# Mutating a minibinder against CbiX

A glutamate on a surface loop is the landmark of this site, lying between a lysine on a neighbouring loop and a pair of helices bearing acidic and hydrophobic side chains. The target is the cobalamin biosynthesis protein CbiX from Campylobacterales, or possibly one domain of it.

Target sequence: MKAIIFIAHGSKKDKSNNEFKALVENISKNVKTYELKKAAFLELASPSIEETALEFIKKGAKDISFYPFFLNSGKHVLIDLPEIIDGLKKEYKDINFTLLEHFGKSKRIEEIILSDIE

Starting binder, 93 residues: GFTEREREKIEELFDEIEEKSEGPEVPYFLKRFKELKKIIDENPGISLVLRRKFIRMVRSFQVAVMEDEEIDEEEFDKIIDELLKELKEEMAQ

Computed backbone of the complex, before any changes:
Amino acid sequence: MKAIIFIAHGSKKDKSNNEFKALVENISKNVKTYELKKAAFLELASPSIEETALEFIKKGAKDISFYPFFLNSGKHVLIDLPEIIDGLKKEYKDINFTLLEHFGKSKRIEEIILSDIE
Amino acid sequence: GFTEREREKIEELFDEIEEKSEGPEVPYFLKRFKELKKIIDENPGISLVLRRKFIRMVRSFQVAVMEDEEIDEEEFDKIIDELLKELKEEMAQ
């Protein structure tokens, strides 16, 4: 069973969190590769990344991918997320955890931007 | 116990909270946070989930302090009590 967790930073302001959740819900309607799909947050908002991973493990996930919704390779992409995922690997050795490249590395990001501004 | 990087993050959060705010509720919650931190420090088998739950709780408090927001003391007391209960359950296993 394959699962994917879409990750945002999180905010105390509900508007930002709800926009991300709505995006993930819409994406999830058309995702076929993963049986379990959810938005999660690094900080300040629920659910957390680690709580969501536990939920999916309890539901039978054996492969969990993490998709960081960040534009840049900052501290969160290079340090914070790998650290959390390494902790999960140490505690759940029978689960395959994969950190995907972040949104800002998409080959199509320039196409999206040009379409929006033109 | 916390990892070294987790300890560094927690100490940064504590320092920021202590430096920015006055008022009786801040020392009270810092004391409770430090009591929980000591429990985790003394127990090397505490799960990632509970260690991160602690860090996320302190971060939420720090944000409220830094933005000069009114502290929801009842909510934070409940979070602390729940985390303490979960820690005791993990330690009993």

The structures and effects described here are computational: a prediction decides each outcome, and nothing has been assayed.

That landmark is the target's Glu43, and the lysine is its Lys12. The binder lays helix 3 across the site, with helix 1 alongside. Every mutation is in the binder, and each mutant is compared with the parent, the best design up to that point.

## S60V

Built from the starting design, the S60V mutant is predicted to be the weaker binder. In helix 3, Ser60 only grazes the target's Lys12 and Leu44, whereas valine packs against Leu44. More hydrophobic contact is therefore not enough, and a small polar side chain may suit a position so near a lysine. We keep the parent.

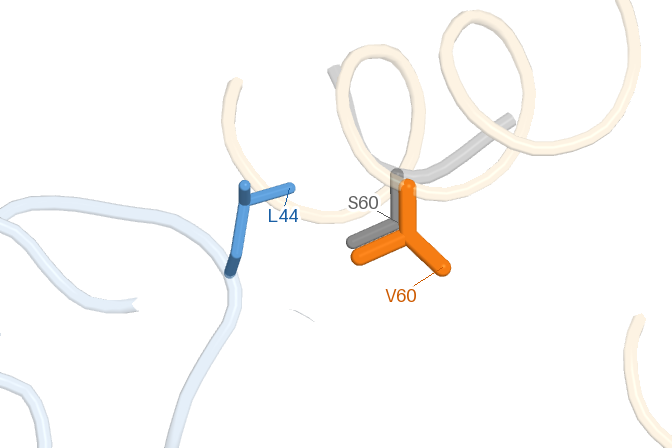
S60V beside the target's Leu44, with the old side chain in gray, the new one in orange and target residues in blue. Here and below, any dashes link polar atoms that lie close in one sampled model; some don't hold up in repeat predictions, and the text doesn't count them.

## R51M + R52V + V63A

The modelled complex with R51M + R52V + V63A is far less tight than the parent's, and has no reliable arrangement. Of these helix 3 residues, Arg52 does the most in the parent: it forms a salt bridge with the target's Glu50, hydrogen-bonds to the Leu42 backbone and packs against Glu50 and Ile84. Valine cannot supply those polar bonds. However, the binder also loses Arg51 near the target's Glu91 and shortens Val63 over Lys12 and Leu44, so the blame cannot be divided.

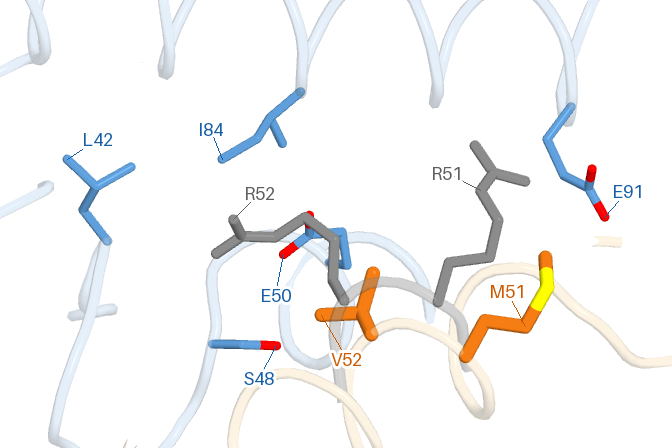
R52V and R51M with the target's Leu42, Glu50, Ile84 and Glu91.

## R51N

Carrying R51N, the binder is expected to be much weaker than the parent, and the model cannot place it with confidence. Arg51 makes only marginal contact with the target's Glu91, so contacts hardly explain so large an effect. Its positive charge may help near this acidic surface, and asparagine is also a poor helix former.

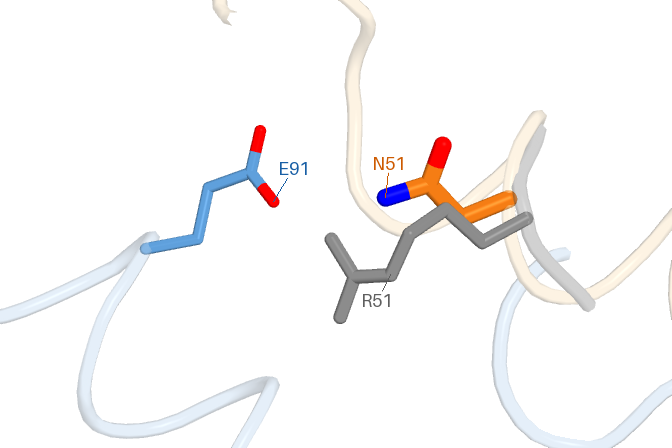
R51N near the target's Glu91.

## R56L + S60V + E69Y

Our model suggests that R56L + S60V + E69Y severely hinders recognition, leaving no dependable complex. The parent's Arg56, in helix 3, hydrogen-bonds to the target's backbone at Phe41, Leu42 and Ala45 and rests against Glu43 and Ser48. A leucine side chain has no hydrogen-bond donors. The mutant also gives up the salt bridge from binder Glu69 to target Lys12 and includes the unfavorable S60V, so all of the changes may contribute.

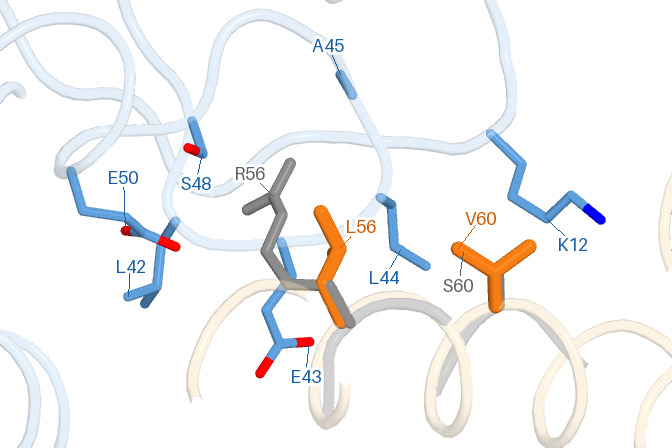
R56L and S60V overlaid on the parent's pose, with the target's Lys12, Leu42, Glu43, Leu44 and Ala45.

## S47H + R52K + E67D

When S47H + R52K + E67D is introduced, predicted binding is greatly weakened and the binder's placement becomes uncertain. The parent's Ser47 just brushes the target's Glu91, and its Glu67 has no lasting contact, making R52K the natural but unproven suspect. Lysine keeps the charge but lacks the broad guanidinium group with which arginine can engage the target's Glu50 and Leu42 backbone together.

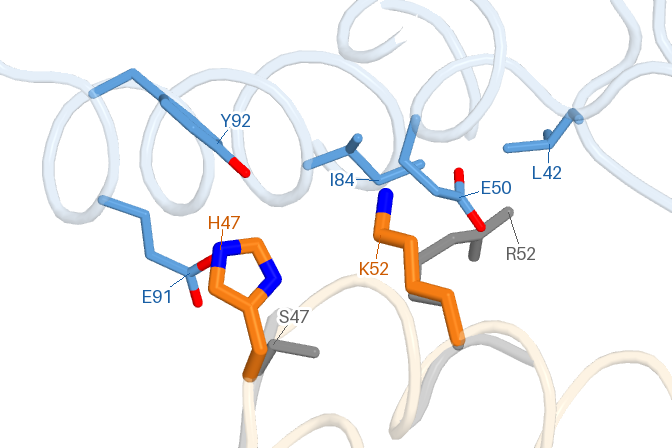
R52K and S47H overlaid on the parent's pose, with the target's Leu42, Glu50, Ile84 and Glu91.

## S47N + L48M + V49K

Predicted affinity after S47N + L48M + V49K falls sharply, and no convincing complex emerges. These mutations cover the start of helix 3 and the loop residue before it. In the parent, Leu48 lies against the target's Gly87 and Leu88, and Val49 against Glu50 and Leu54. A flexible methionine and a charged lysine may fit this largely nonpolar patch poorly, although neither is tested alone.

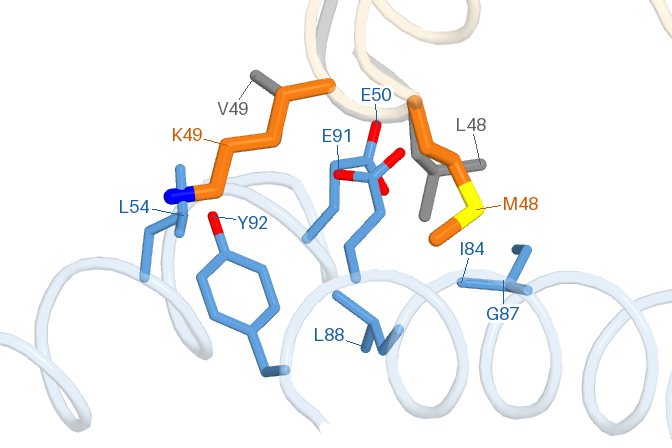
L48M and V49K overlaid on the parent's pose, with the target's Glu50, Leu54, Gly87 and Leu88.

## A64R + E69K

The A64R + E69K mutant is computed to be a far weaker binder, with no settled position on the target. The parent's Ala64, in helix 3, lies at the edge of the target's Lys12, and Glu69, in the following loop, forms a salt bridge with that lysine. Together the mutations remove the acidic partner and bring positive charges toward a positive residue, so repulsion is a reasonable inference.

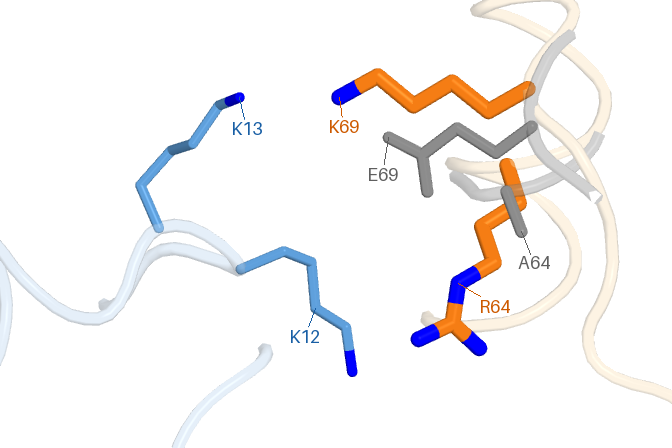
E69K and A64R near the target's Lys12 and Lys13.

## R56E

The complex with R56E is predicted to be much less tight than the parent's, and its geometry is unresolved. Here Arg56 is changed alone. Backbone carbonyls, such as those of the target's Phe41, Leu42 and Ala45, need hydrogen-bond donors. Glutamate offers acceptors instead and would put negative charge near the target's Glu43 and Glu50, which plausibly explains the loss.

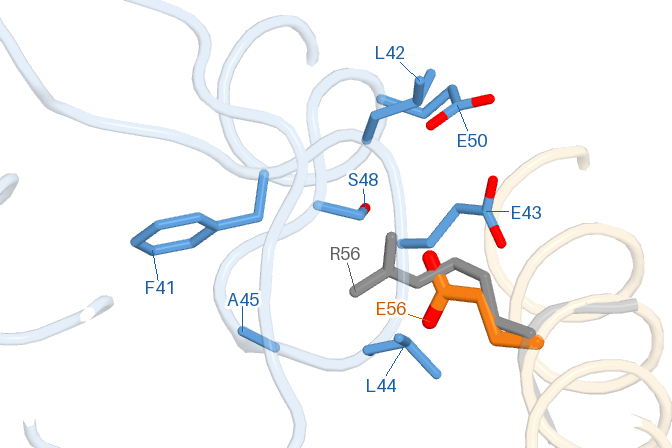
R56E with the target's Phe41, Leu42, Glu43, Ala45 and Glu50.

## V49N + R56S

With V49N + R56S, the binder is probably far weaker than the parent, as the model finds no trustworthy fit. Asparagine puts a polar group where Val49 meets the target's Leu54, and serine is likely too short to reach the backbone that Arg56 binds. The effects are not separated, but leucine, glutamate and serine at position 56 all lack arginine's long-reaching donors.

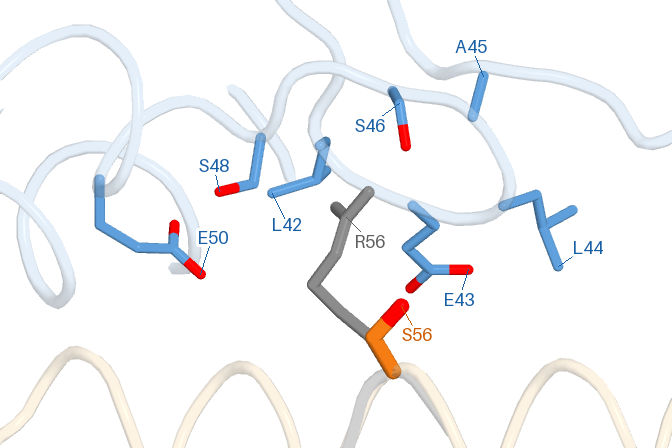
R56S overlaid on the parent's pose, with the target's Leu42, Glu43, Ala45 and Ser48.

## E69F

Our model suggests that E69F hinders recognition of the target. The binder still docks, and Phe69 packs against the target's Lys12 in place of the Glu69 salt bridge. An aromatic ring can lie along a lysine, but this one apparently makes a poorer partner than a negative charge.

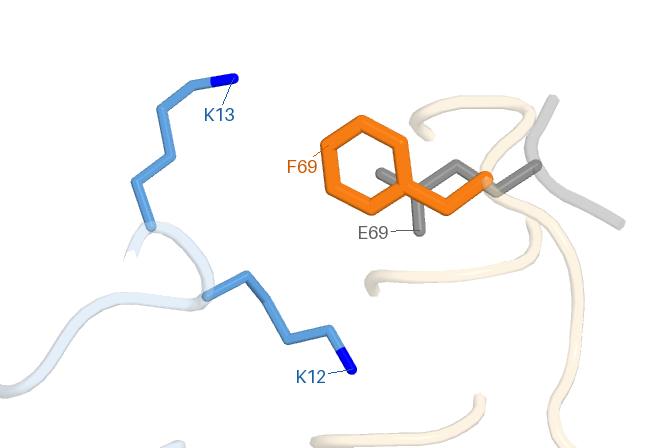
E69F beside the target's Lys12 and Lys13.

## V63M

Introducing V63M greatly weakens predicted binding and leaves the docking in doubt. In the parent, Val63 nestles against the target's Lys12 and Leu44. Methionine is also hydrophobic, but longer and unbranched, so this position seems to depend on valine's compact shape. The starting design remains the parent.

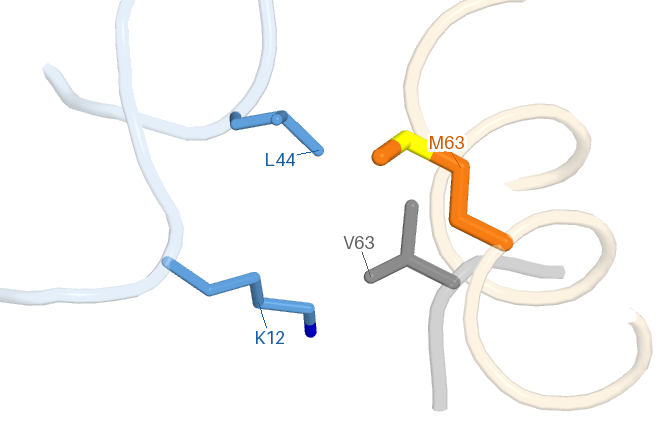
V63M with the target's Lys12 and Leu44.

## S47P

Computed affinity after S47P is improved. Serine and proline both make only glancing contact with the target's Glu91, so contacts do not explain the gain. Proline restricts the backbone and may steady the loop leading into helix 3, where the binder's Leu48 and Val49 meet the target. This mutant becomes the parent.

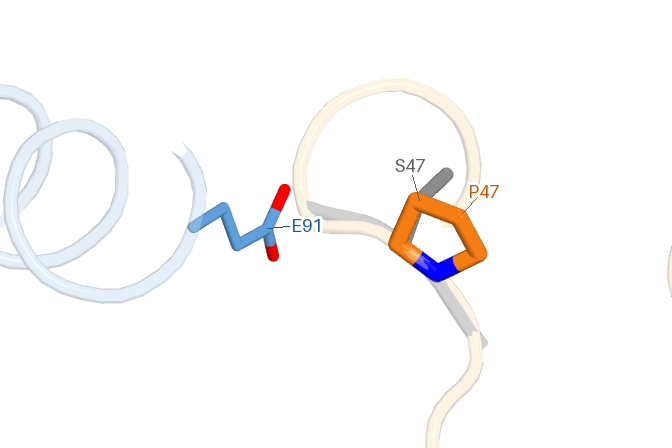
S47P near the target's Glu91.

## L48A

Built on the S47P parent, the L48A mutant is predicted to bind far more weakly and has no well-defined docking position. Leu48 packs against the target's Gly87 and Leu88, while its backbone hydrogen-bonds to Glu91. Alanine could still make the backbone bond, which points to lost side-chain packing. Glycine leaves room on a helix surface, and leucine seems well shaped to fill it. Leu48 stays.

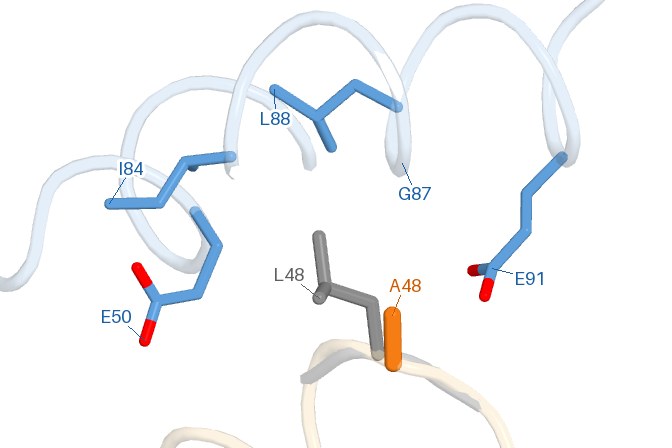
L48A overlaid on the parent's pose, with the target's Ile84, Gly87, Leu88 and Glu91.

## K9R + I10L + E74K

The modelled complex with K9R + I10L + E74K is about as tight as the parent's. In helix 1, Lys9 has no persistent contact in this parent, whereas Arg9 forms a salt bridge with the target's Glu43. The binder's Arg5 also no longer sits near the like-charged target Lys75. Binder positions 10 and 74 stay off the interface. Attractive contacts evidently need not bring a net gain, and the parent is retained.

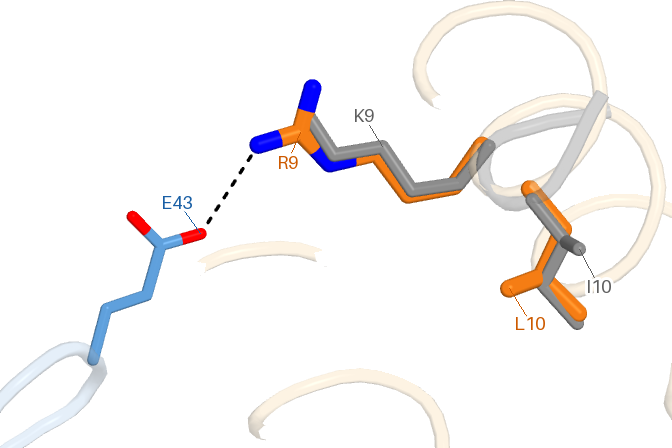
K9R and I10L with the target's Glu43.

## K9R + E19K + A64D

Carrying K9R + E19K + A64D, the binder is expected to be stronger than the parent. Arg9 again pairs with the target's Glu43, while position 19 in helix 1 stays out of contact. Asp64 forms a salt bridge with the target's Lys12, which Ala64 does not steadily touch, and the binder's Ser60 now hydrogen-bonds to that lysine through both side chain and backbone. Since K9R also appears in a neutral mutant, A64D is a plausible contributor, but it is not isolated. All three mutations pass into the new parent.

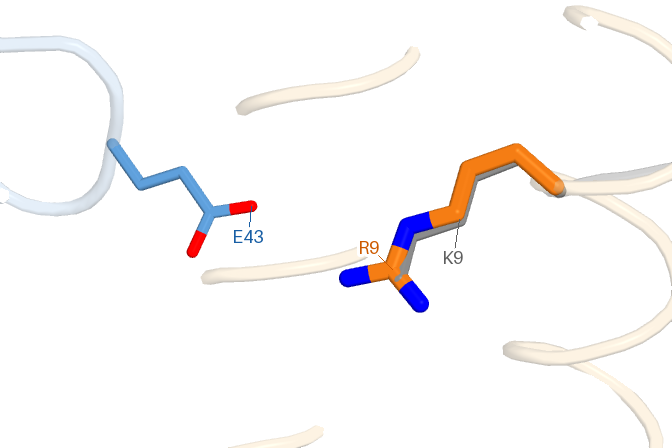
K9R with the target's Glu43.

## E22G + D68E

Our model suggests that E22G + D68E enhances recognition. Both positions lie in binder loops, without sustained target contact before or after. Elsewhere, the binder's Val49 regains the packing against target Leu54 seen in the starting design. A small shift in the binder is possible, but no direct contact explains the result. Both mutations are carried forward.

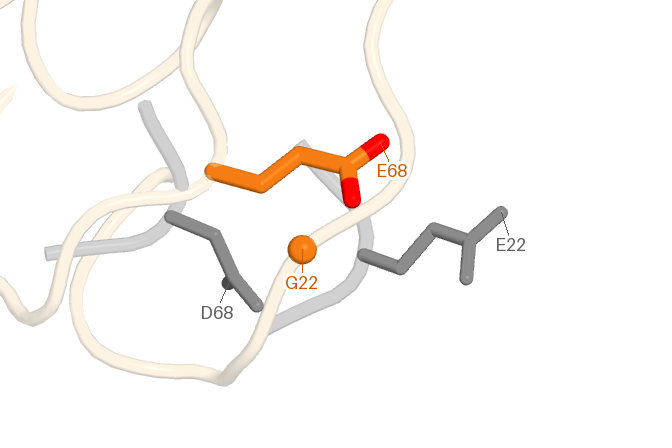
E22G and D68E, with no target residue close enough to draw.

## G23A

When G23A is introduced, predicted binding is essentially unchanged. Neither glycine nor alanine at this loop position holds a contact with the target, so the added methyl group presumably has little to act on. The parent keeps Gly23.

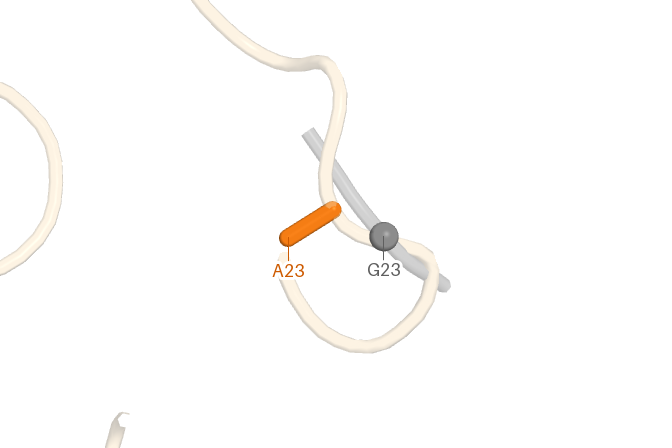
G23A, with no target residue close enough to draw.

## What the predictions favor

The best design carries K9R + E19K + E22G + S47P + A64D + D68E. It is predicted to bind far better than the starting design, and its interface is modelled with confidence.

Final sequence: GFTERERERIEELFDEIEKKSGGPEVPYFLKRFKELKKIIDENPGIPLVLRRKFIRMVRSFQVDVMEEEEIDEEEFDKIIDELLKELKEEMAQ

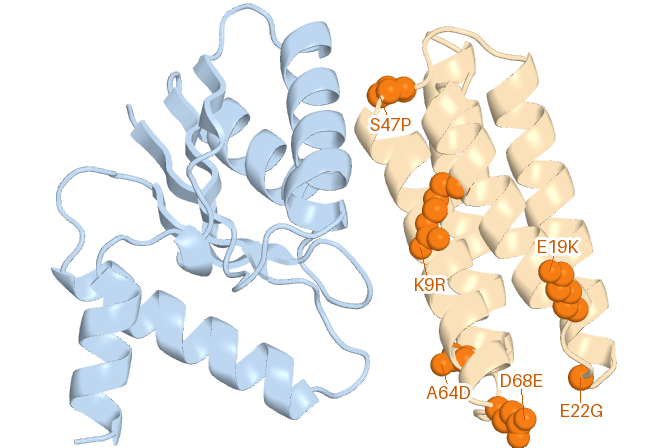
The final complex, with the target in pale blue, the binder in pale orange and side chains that differ from the start as orange spheres.

The predictions favor an arginine-rich helix 3 facing the target's acids and exposed backbone. The binder's Arg56 donates hydrogen bonds to the backbone of Phe41, Leu42 and Ala45, and its Arg52 links Leu42 with Glu50. In the final model, binder Arg51 pairs with target Glu91, Arg59 and Arg9 with Glu43, and Arg5 with Glu83.

Closely fitted hydrophobic side chains flank this centre: binder Leu48 on target Gly87 and Leu88, Val49 on Leu54, and Val63 on Leu44 and Lys12. Proline is favored at binder position 47, just ahead of the helix. Around the target's Lys12, the models prefer polar and acidic partners, namely Ser60 and Asp64, and earlier Glu69.

The changes to avoid are replacing the binder's arginines at 51, 52 and 56, shrinking Leu48, lengthening Val63, and trading the polar partners of the target's Lys12 for hydrophobic or positive side chains.